Interviewer: The target is the abasic site processing protein from Hyphomicrobiales: MCGRFTQTYTWAEIHAMYNLVPATPRNLQPRYNIAPTTQIGVVTQAGNDLTYSEMRWSLVPSWFKDSIKKAPFGHNARAEGVATSGMFKVPLQRQRCLIPATGFFEWTGQKGDKLPWFISAKDGRPLTFAGIYDRWRDRETGDEITSCAIITCDANSFMRGIHTRMPVILQEKNWREWLAEPRIDLLKPAPGDDLQAWRVSTNVNSSRYQGDDTMQPIAEIGTLV

The starting design is a 63-residue minibinder: MASAWPERVFRPIARAYLAFYEEYREKKGPGSSDEEIEAAFREVQPFRPLERYLPRLRRLPRR

Here is the predicted structure of the unmutated complex.
Amino acid sequence: MCGRFTQTYTWAEIHAMYNLVPATPRNLQPRYNIAPTTQIGVVTQAGNDLTYSEMRWSLVPSWFKDSIKKAPFGHNARAEGVATSGMFKVPLQRQRCLIPATGFFEWTGQKGDKLPWFISAKDGRPLTFAGIYDRWRDRETGDEITSCAIITCDANSFMRGIHTRMPVILQEKNWREWLAEPRIDLLKPAPGDDLQAWRVSTNVNSSRYQGDDTMQPIAEIGTLV
Amino acid sequence: MASAWPERVFRPIARAYLAFYEEYREKKGPGSSDEEIEAAFREVQPFRPLERYLPRLRRLPRR
Repeated sequence: MCGRFTQTYTWAEIHAMYNLVPATPRNLQPRYNIAPTTQIGVVTQAGNDLTYSEMRWSLVPSWFKDSIKKAPFGHNARAEGVATSGMFKVPLQRQRCLIPATGFFEWTGQKGDKLPWFISAKDGRPLTFAGIYDRWRDRETGDEITSCAIITCDANSFMRGIHTRMPVILQEKNWREWLAEPRIDLLKPAPGDDLQAWRVSTNVNSSRYQGDDTMQPIAEIGTLV
Repeated sequence: MASAWPERVFRPIARAYLAFYEEYREKKGPGSSDEEIEAAFREVQPFRPLERYLPRLRRLPRR
């Protein structure tokens, strides 16, 4: 389950990476410890162009009829069930997206002693997650909320040493294929050869911590016996 | 070209390694070998995969 990640790229970097349709230059704020229900940067297709906008991370299905505070958890959609889920099947068919991530966090160890790892691409480029989104209107306020889910799959051999699940990470050749069609065949574990991981400070364990050091490897001599 | 991406990986690793290197020699003595310190670093940070970065880490300026 992917529950925490980072977006620390600049507009210039992400604009160049996806060849985004030019808009007014943006001053993106780096995000060091992104948790569900917060706004995240997302890439979508408009005609032949790719565009960048923000969405709530945790999909609220368009048919949901209660207060947003009672919305089901929808931040991950399991690839194995996405096509038949009442929550995700329509978004899968109509509203696919790419979610850039500088990297993501996962935890090893026992309850109460969870140790965080930061996972990222070996070459340092952002990862691209397969995502789906929906539009929901709050019946009380009239506000429209666009919200997204990250699609997850079984861990590859690299990730299995850390966690049993991973986000679906798309190669560049598959970005436009995913955006254009509900390609279920793309929703599988990426090869592990391009991933790396290192231990980070337990400060990241609190989703309220937003210090700029969440991705910094730790190496404290005090852990030598 | 701005090779910002590779440096975004290496820079934080190098920072952690150099800080550990200095602390190790301070606590264990200035005669500690690079090999000893590297082995100790690997024990406290089971980085996956550390081998990718070791050649460049070994070339960093150290005190």

Where does it sit?

Designer: The binder's first helix runs from the target's E13 and G124, past W198, to the stretch from Q216 to I221. Its second helix meets target A219 and L224, the following loop lies along the target's Q196 to R199 strand, and its third helix reaches target K122. All structures and changes in binding here are computed predictions, unconfirmed by measurement.

Interviewer: What does the first step, F20D, do?

Designer: It ranks far worse than the start. F20, in the binder's first helix, rests against target A219 and I221, while the aspartate variant cannot be placed reliably. A short, charged side chain probably suits that nonpolar patch poorly.

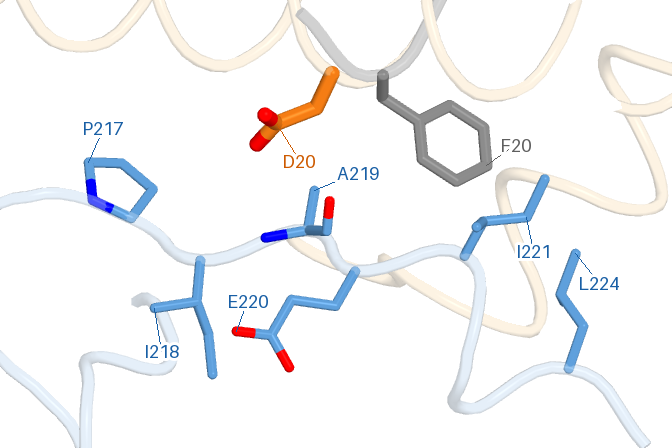
F20D overlaid on the earlier pose, with the old side chain gray, the new one orange and target residues, including A219 and I221, blue. Each close-up shows one of several predicted models, with close polar atoms joined by dashes; the discussion ignores those that don't recur across predictions.

Interviewer: And F20V?

Designer: It is predicted to be very damaging too. Again no dependable pose emerges. Valine is nonpolar, so covering target A219 and I221 seems also to require phenylalanine's reach or shape.

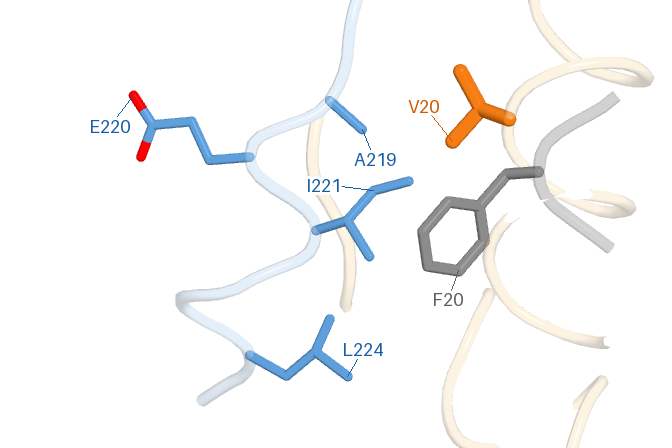
F20V beside target A219, E220, I221 and L224.

Interviewer: How about F20Y/V44L?

Designer: The pair ranks far worse. Binder F20 and V44, on neighbouring helices, share target A219, and with both enlarged the binder's placement becomes uncertain. This step alone cannot say which replacement is responsible.

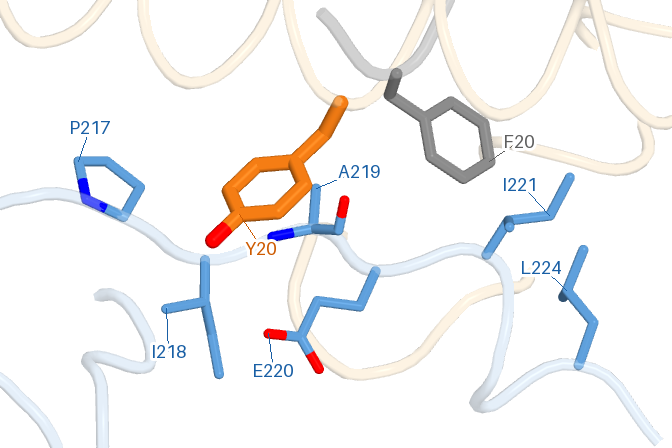
F20Y overlaid on the earlier pose, near target A219, I221 and L224.

Interviewer: What happens with I13Y?

Designer: It is predicted to be tolerated, ranking about level, so the start remains the running best. Either side chain leans from the first helix onto target W198. Nearby, binder F47 trades target W198 for W117 and I162, and binder R48 loses its backbone hydrogen bond to target A197. Gains and losses may cancel.

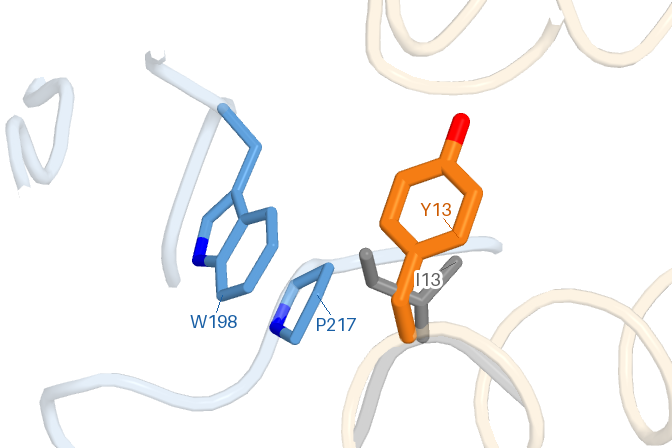
I13Y with target W198 and P217.

Interviewer: And A16H?

Designer: That ranks far worse. The small A16 in the binder's first helix sits against target P217, and histidine leaves no trustworthy pose. Its rigid, polar ring may not fit there.

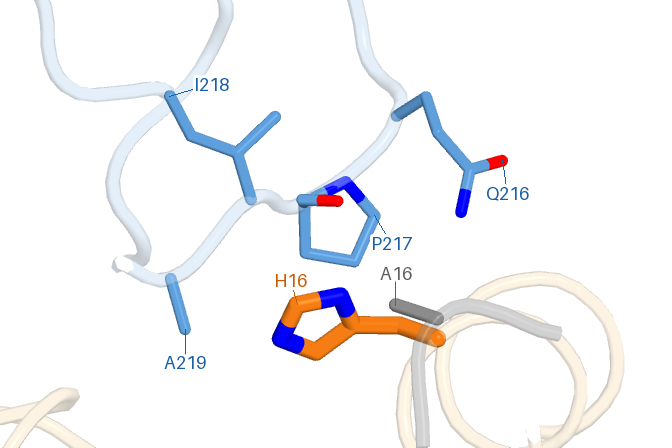
A16H near target Q216 through A219.

Interviewer: What about V44L alone?

Designer: It ranks better and becomes the running best. Leucine touches the same target residues as valine, A219 and L224, but may fill the space better, and it generally favors helices more. Elsewhere, binder W5 gains target M17, while binder P12 loses a hydrogen bond to target Q216. The result points to F20Y as the likely problem in the earlier pair.

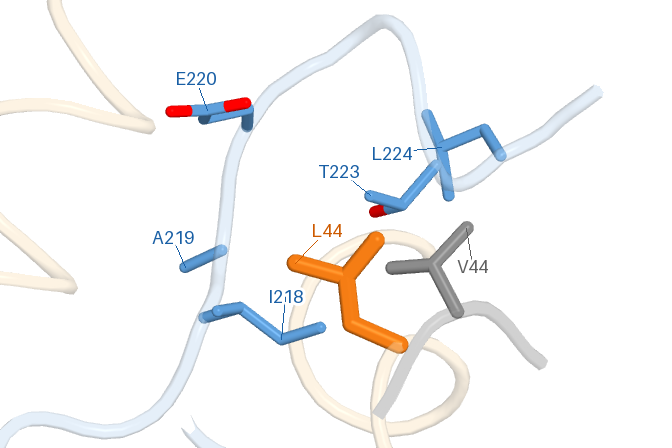
V44L among target I218, A219, T223 and L224.

Interviewer: With L44 carried forward, what does K28R do?

Designer: The replacement is predicted to be very damaging. K28, in the binder's first helix, has no lasting contact with the target, and arginine only grazes target I221. Contacts shift at the helix's other end, but they don't explain so large a drop.

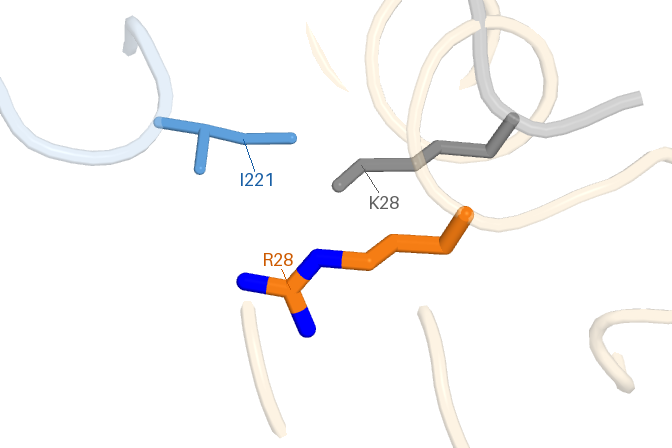
K28R near target I221.

Interviewer: And P49G?

Designer: It ranks far worse. In the running best, the binder's loop residue P49 lies against target A197 and W198, whereas glycine holds on to neither. Swapping the most constrained residue for the most flexible probably loosens the loop as well.

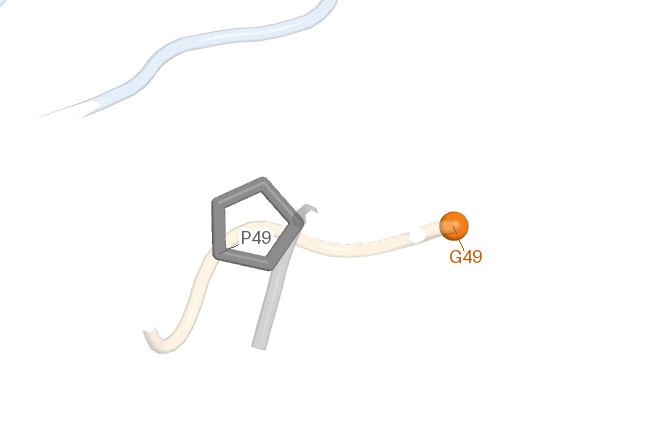
P49G with the old binder overlaid on the new pose and no target residue near enough to draw.

Interviewer: How does K28R/R48L fare?

Designer: It ranks far better and is the new running best. In the V44L design, the binder's loop residue R48 has no stable contact. Leucine there nestles against target W198 and makes a backbone-to-backbone hydrogen bond with target A197, while binder L44 adds target I218 and T223. Binder R28 still only brushes target I221. Since K28R alone is damaging, R48L likely drives the gain, perhaps by seating the loop on the strand. Both replacements carry forward.

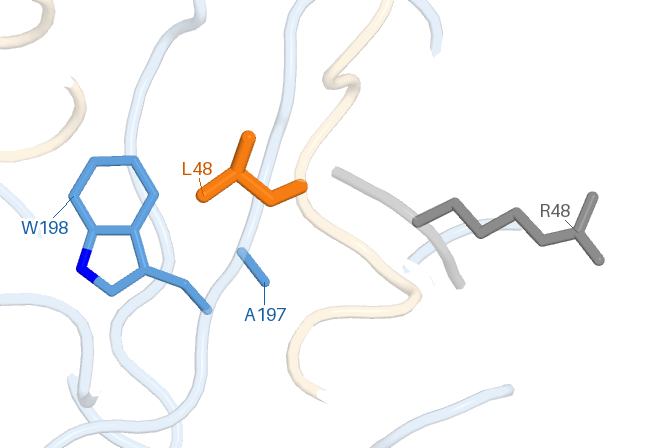
R48L by target A197 and W198, with the old binder overlaid on the new pose.

Interviewer: What comes of R8V/L44I?

Designer: This step ranks worse. R8, in the binder's first helix, forms a salt bridge with target E13 and a hydrogen bond to the backbone of target T8, and valine can make neither. Binder I44 keeps target A219 and L224 but loses I218 and T223. Either loss could matter.

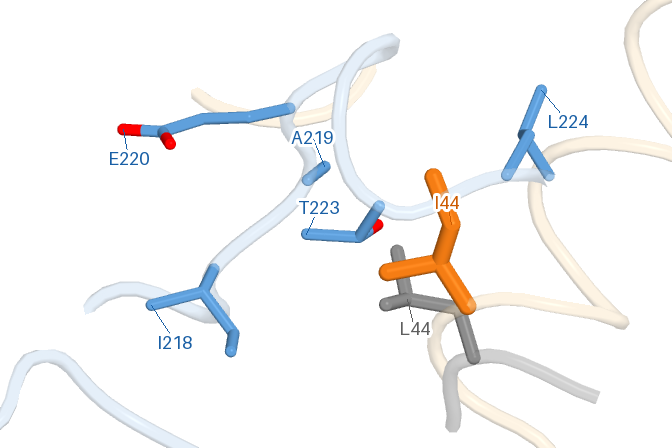
L44I with target I218, A219, T223 and L224.

Interviewer: And V9I/L48E?

Designer: Together they are predicted to be very damaging. Binder I9 keeps valine's contacts with target G124 and W198, but binder E48 gives up both the packing on W198 and the backbone bond to target A197. The charge in the loop is the likelier cause, though the pair doesn't isolate it.

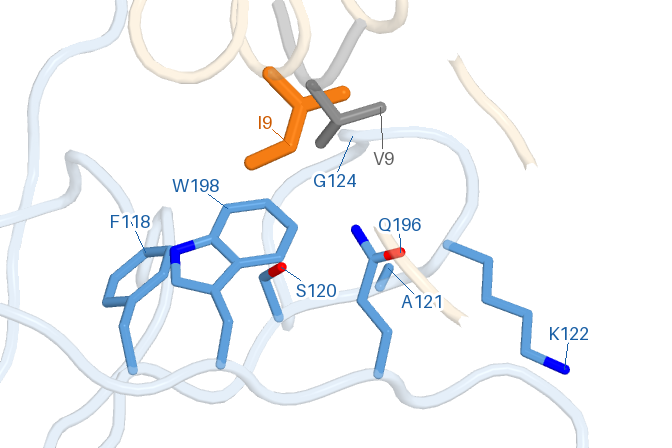
V9I near target K122, G124, Q196 and W198.

Interviewer: What about V9A/Q45R?

Designer: It ranks far worse. Alanine at binder position 9 no longer reaches target W198. In the loop, binder Q45 lies against target W198 and R199 and hydrogen-bonds to the backbones of R199 and I218; arginine bonds to the backbones of target I218 and E220 but loses that packing. Both replacements withdraw from W198, so both may contribute.

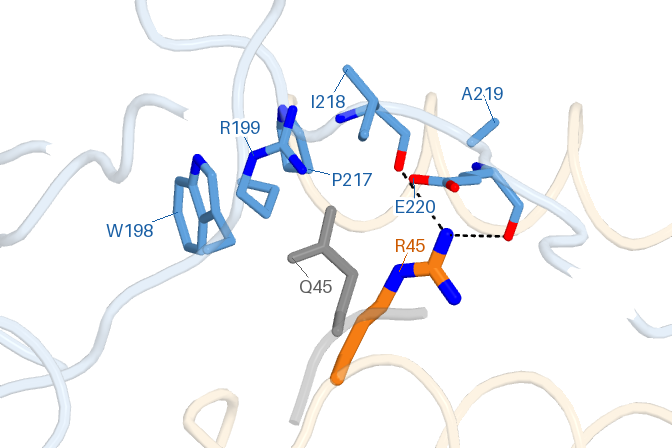
Q45R among target W198, R199, I218 and E220.

Interviewer: What does L48V do?

Designer: It ranks about the same, and the running best keeps leucine. Valine preserves the backbone bond to target A197 and the contact with W198. The position seems to want a nonpolar side chain, with some latitude in size.

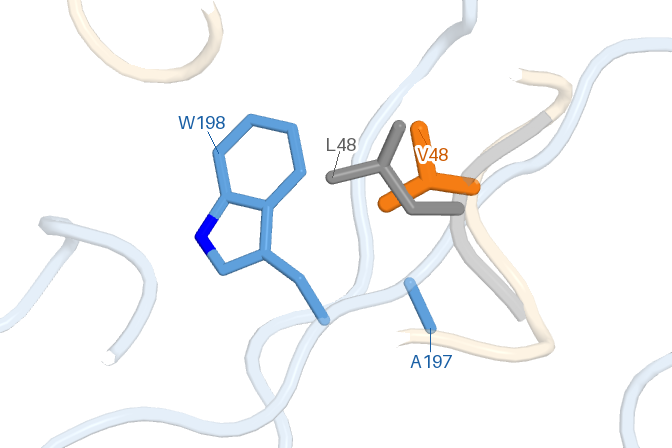
L48V beside target A197 and W198.

Interviewer: And R15Q/A16M?

Designer: The pair is predicted to be damaging. Position 15 of the binder's first helix only skims target Q216 either way. Methionine extends beyond target P217 to I218 and A219, but binder L44 loses target I218, and binder E23 loses its hydrogen bond to target I221. The added bulk may displace neighbours, though R15Q could share the blame.

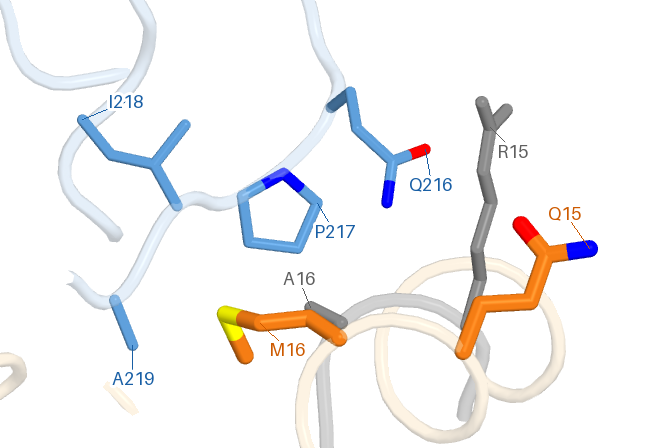
R15Q/A16M along target Q216 through A219.

Interviewer: How does F47E come out?

Designer: It ranks worse. From the binder's loop, F47 fills a largely nonpolar pocket formed by target W117, F158, G161, I162 and A197. Glutamate retains only W117 and A197, probably leaving the pocket underfilled and its own charge poorly accommodated.

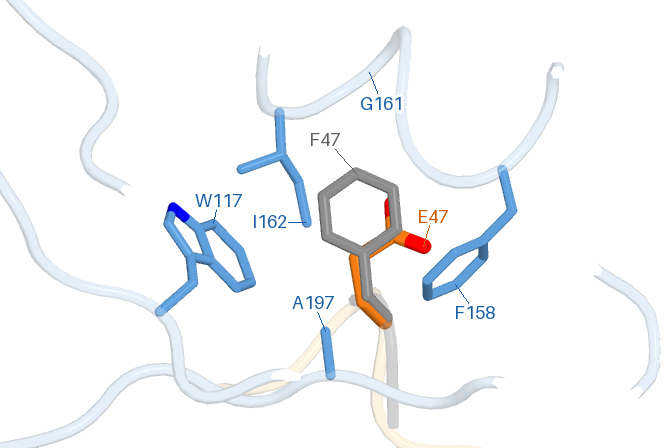
F47E with target W117, F158, G161, I162 and A197.

Interviewer: And Q45T?

Designer: That replacement is predicted to be damaging. Glutamine bridges the backbones of target R199 and I218, while threonine makes no persistent contact, presumably because it is too short. Binder L48 also loses its backbone bond to target A197.

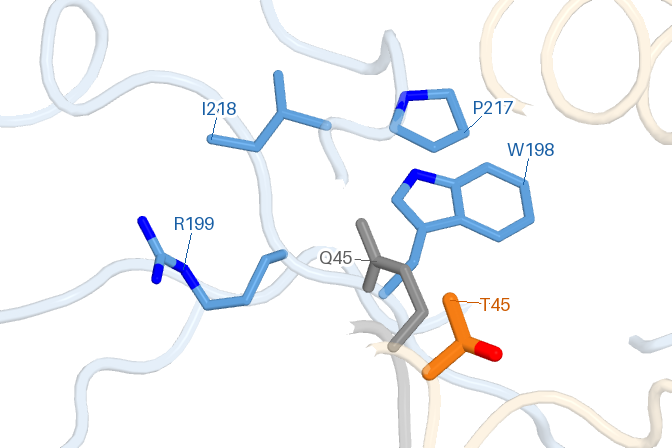
Q45T near target W198, R199, P217 and I218.

Interviewer: What about Y53Q?

Designer: It ranks far worse. Y53, in the binder's third helix, hydrogen-bonds to target Q196 and the backbone of target K122. With glutamine, the prediction settles on no reliable arrangement. Glutamine can form hydrogen bonds too, so tyrosine's length and rigidity may be what counts.

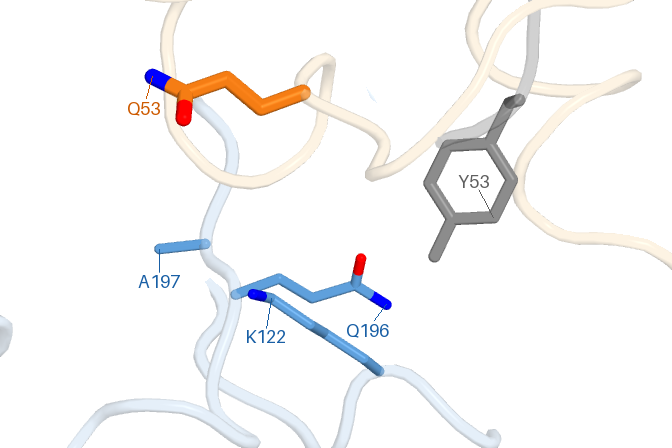
Y53Q overlaid on the earlier pose, by target K122, Q196 and A197.

Interviewer: And A16T?

Designer: It is predicted to be tolerated, with no clear gain, so alanine stays. Threonine keeps target P217, adds I218, and hydrogen-bonds to Q216 and the P217 backbone. Perhaps offsetting this, binder E23 loses its bond to target I221, and binder L44 loses target I218.

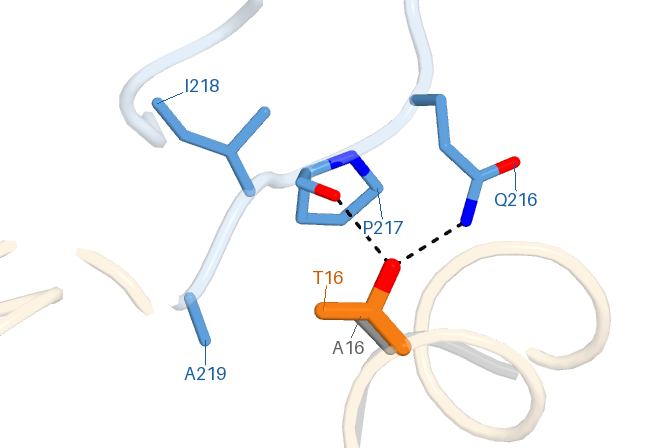
A16T alongside target Q216, P217, I218 and A219.

Interviewer: Which design is best overall?

Designer: K28R/V44L/R48L, which ranks far better than the start and has a confidently predicted interface. Its sequence is: MASAWPERVFRPIARAYLAFYEEYREKRGPGSSDEEIEAAFRELQPFLPLERYLPRLRRLPRR

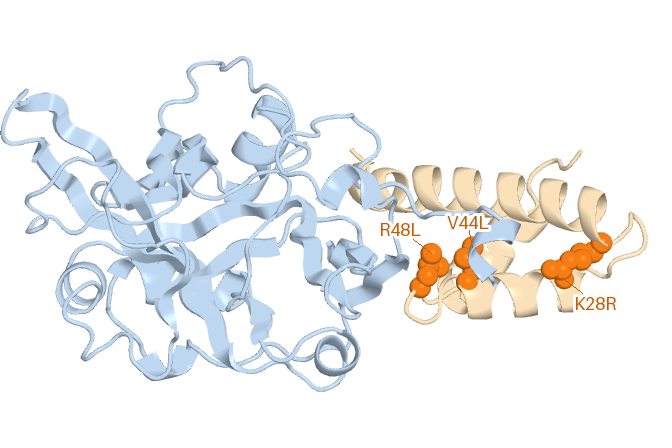
The final complex, with the target pale blue, the binder pale orange and the K28R/V44L/R48L side chains as orange spheres.

Interviewer: What does this target want from a binder?

Designer: The predictions favor a loop seated on the target's strand around W198. On the binder, that means glutamine at 45 to bridge two stretches of target backbone, phenylalanine at 47 for the nonpolar pocket, leucine or valine at 48, and proline at 49. Binder F20 and L44 cover the nonpolar patch around target A219, and binder Y53 links target K122 and Q196. Binder R8, facing target E13, and binder V9 also look worth keeping, though that evidence comes from paired replacements. Binder R28 shows no benefit of its own.

There is room for tyrosine at binder position 13 and threonine at 16. The predictions disfavor acidic side chains at 20, 47 and probably 48, valine and probably tyrosine at 20, bulk at 16, glycine at 49, and shorter side chains at 45 or 53.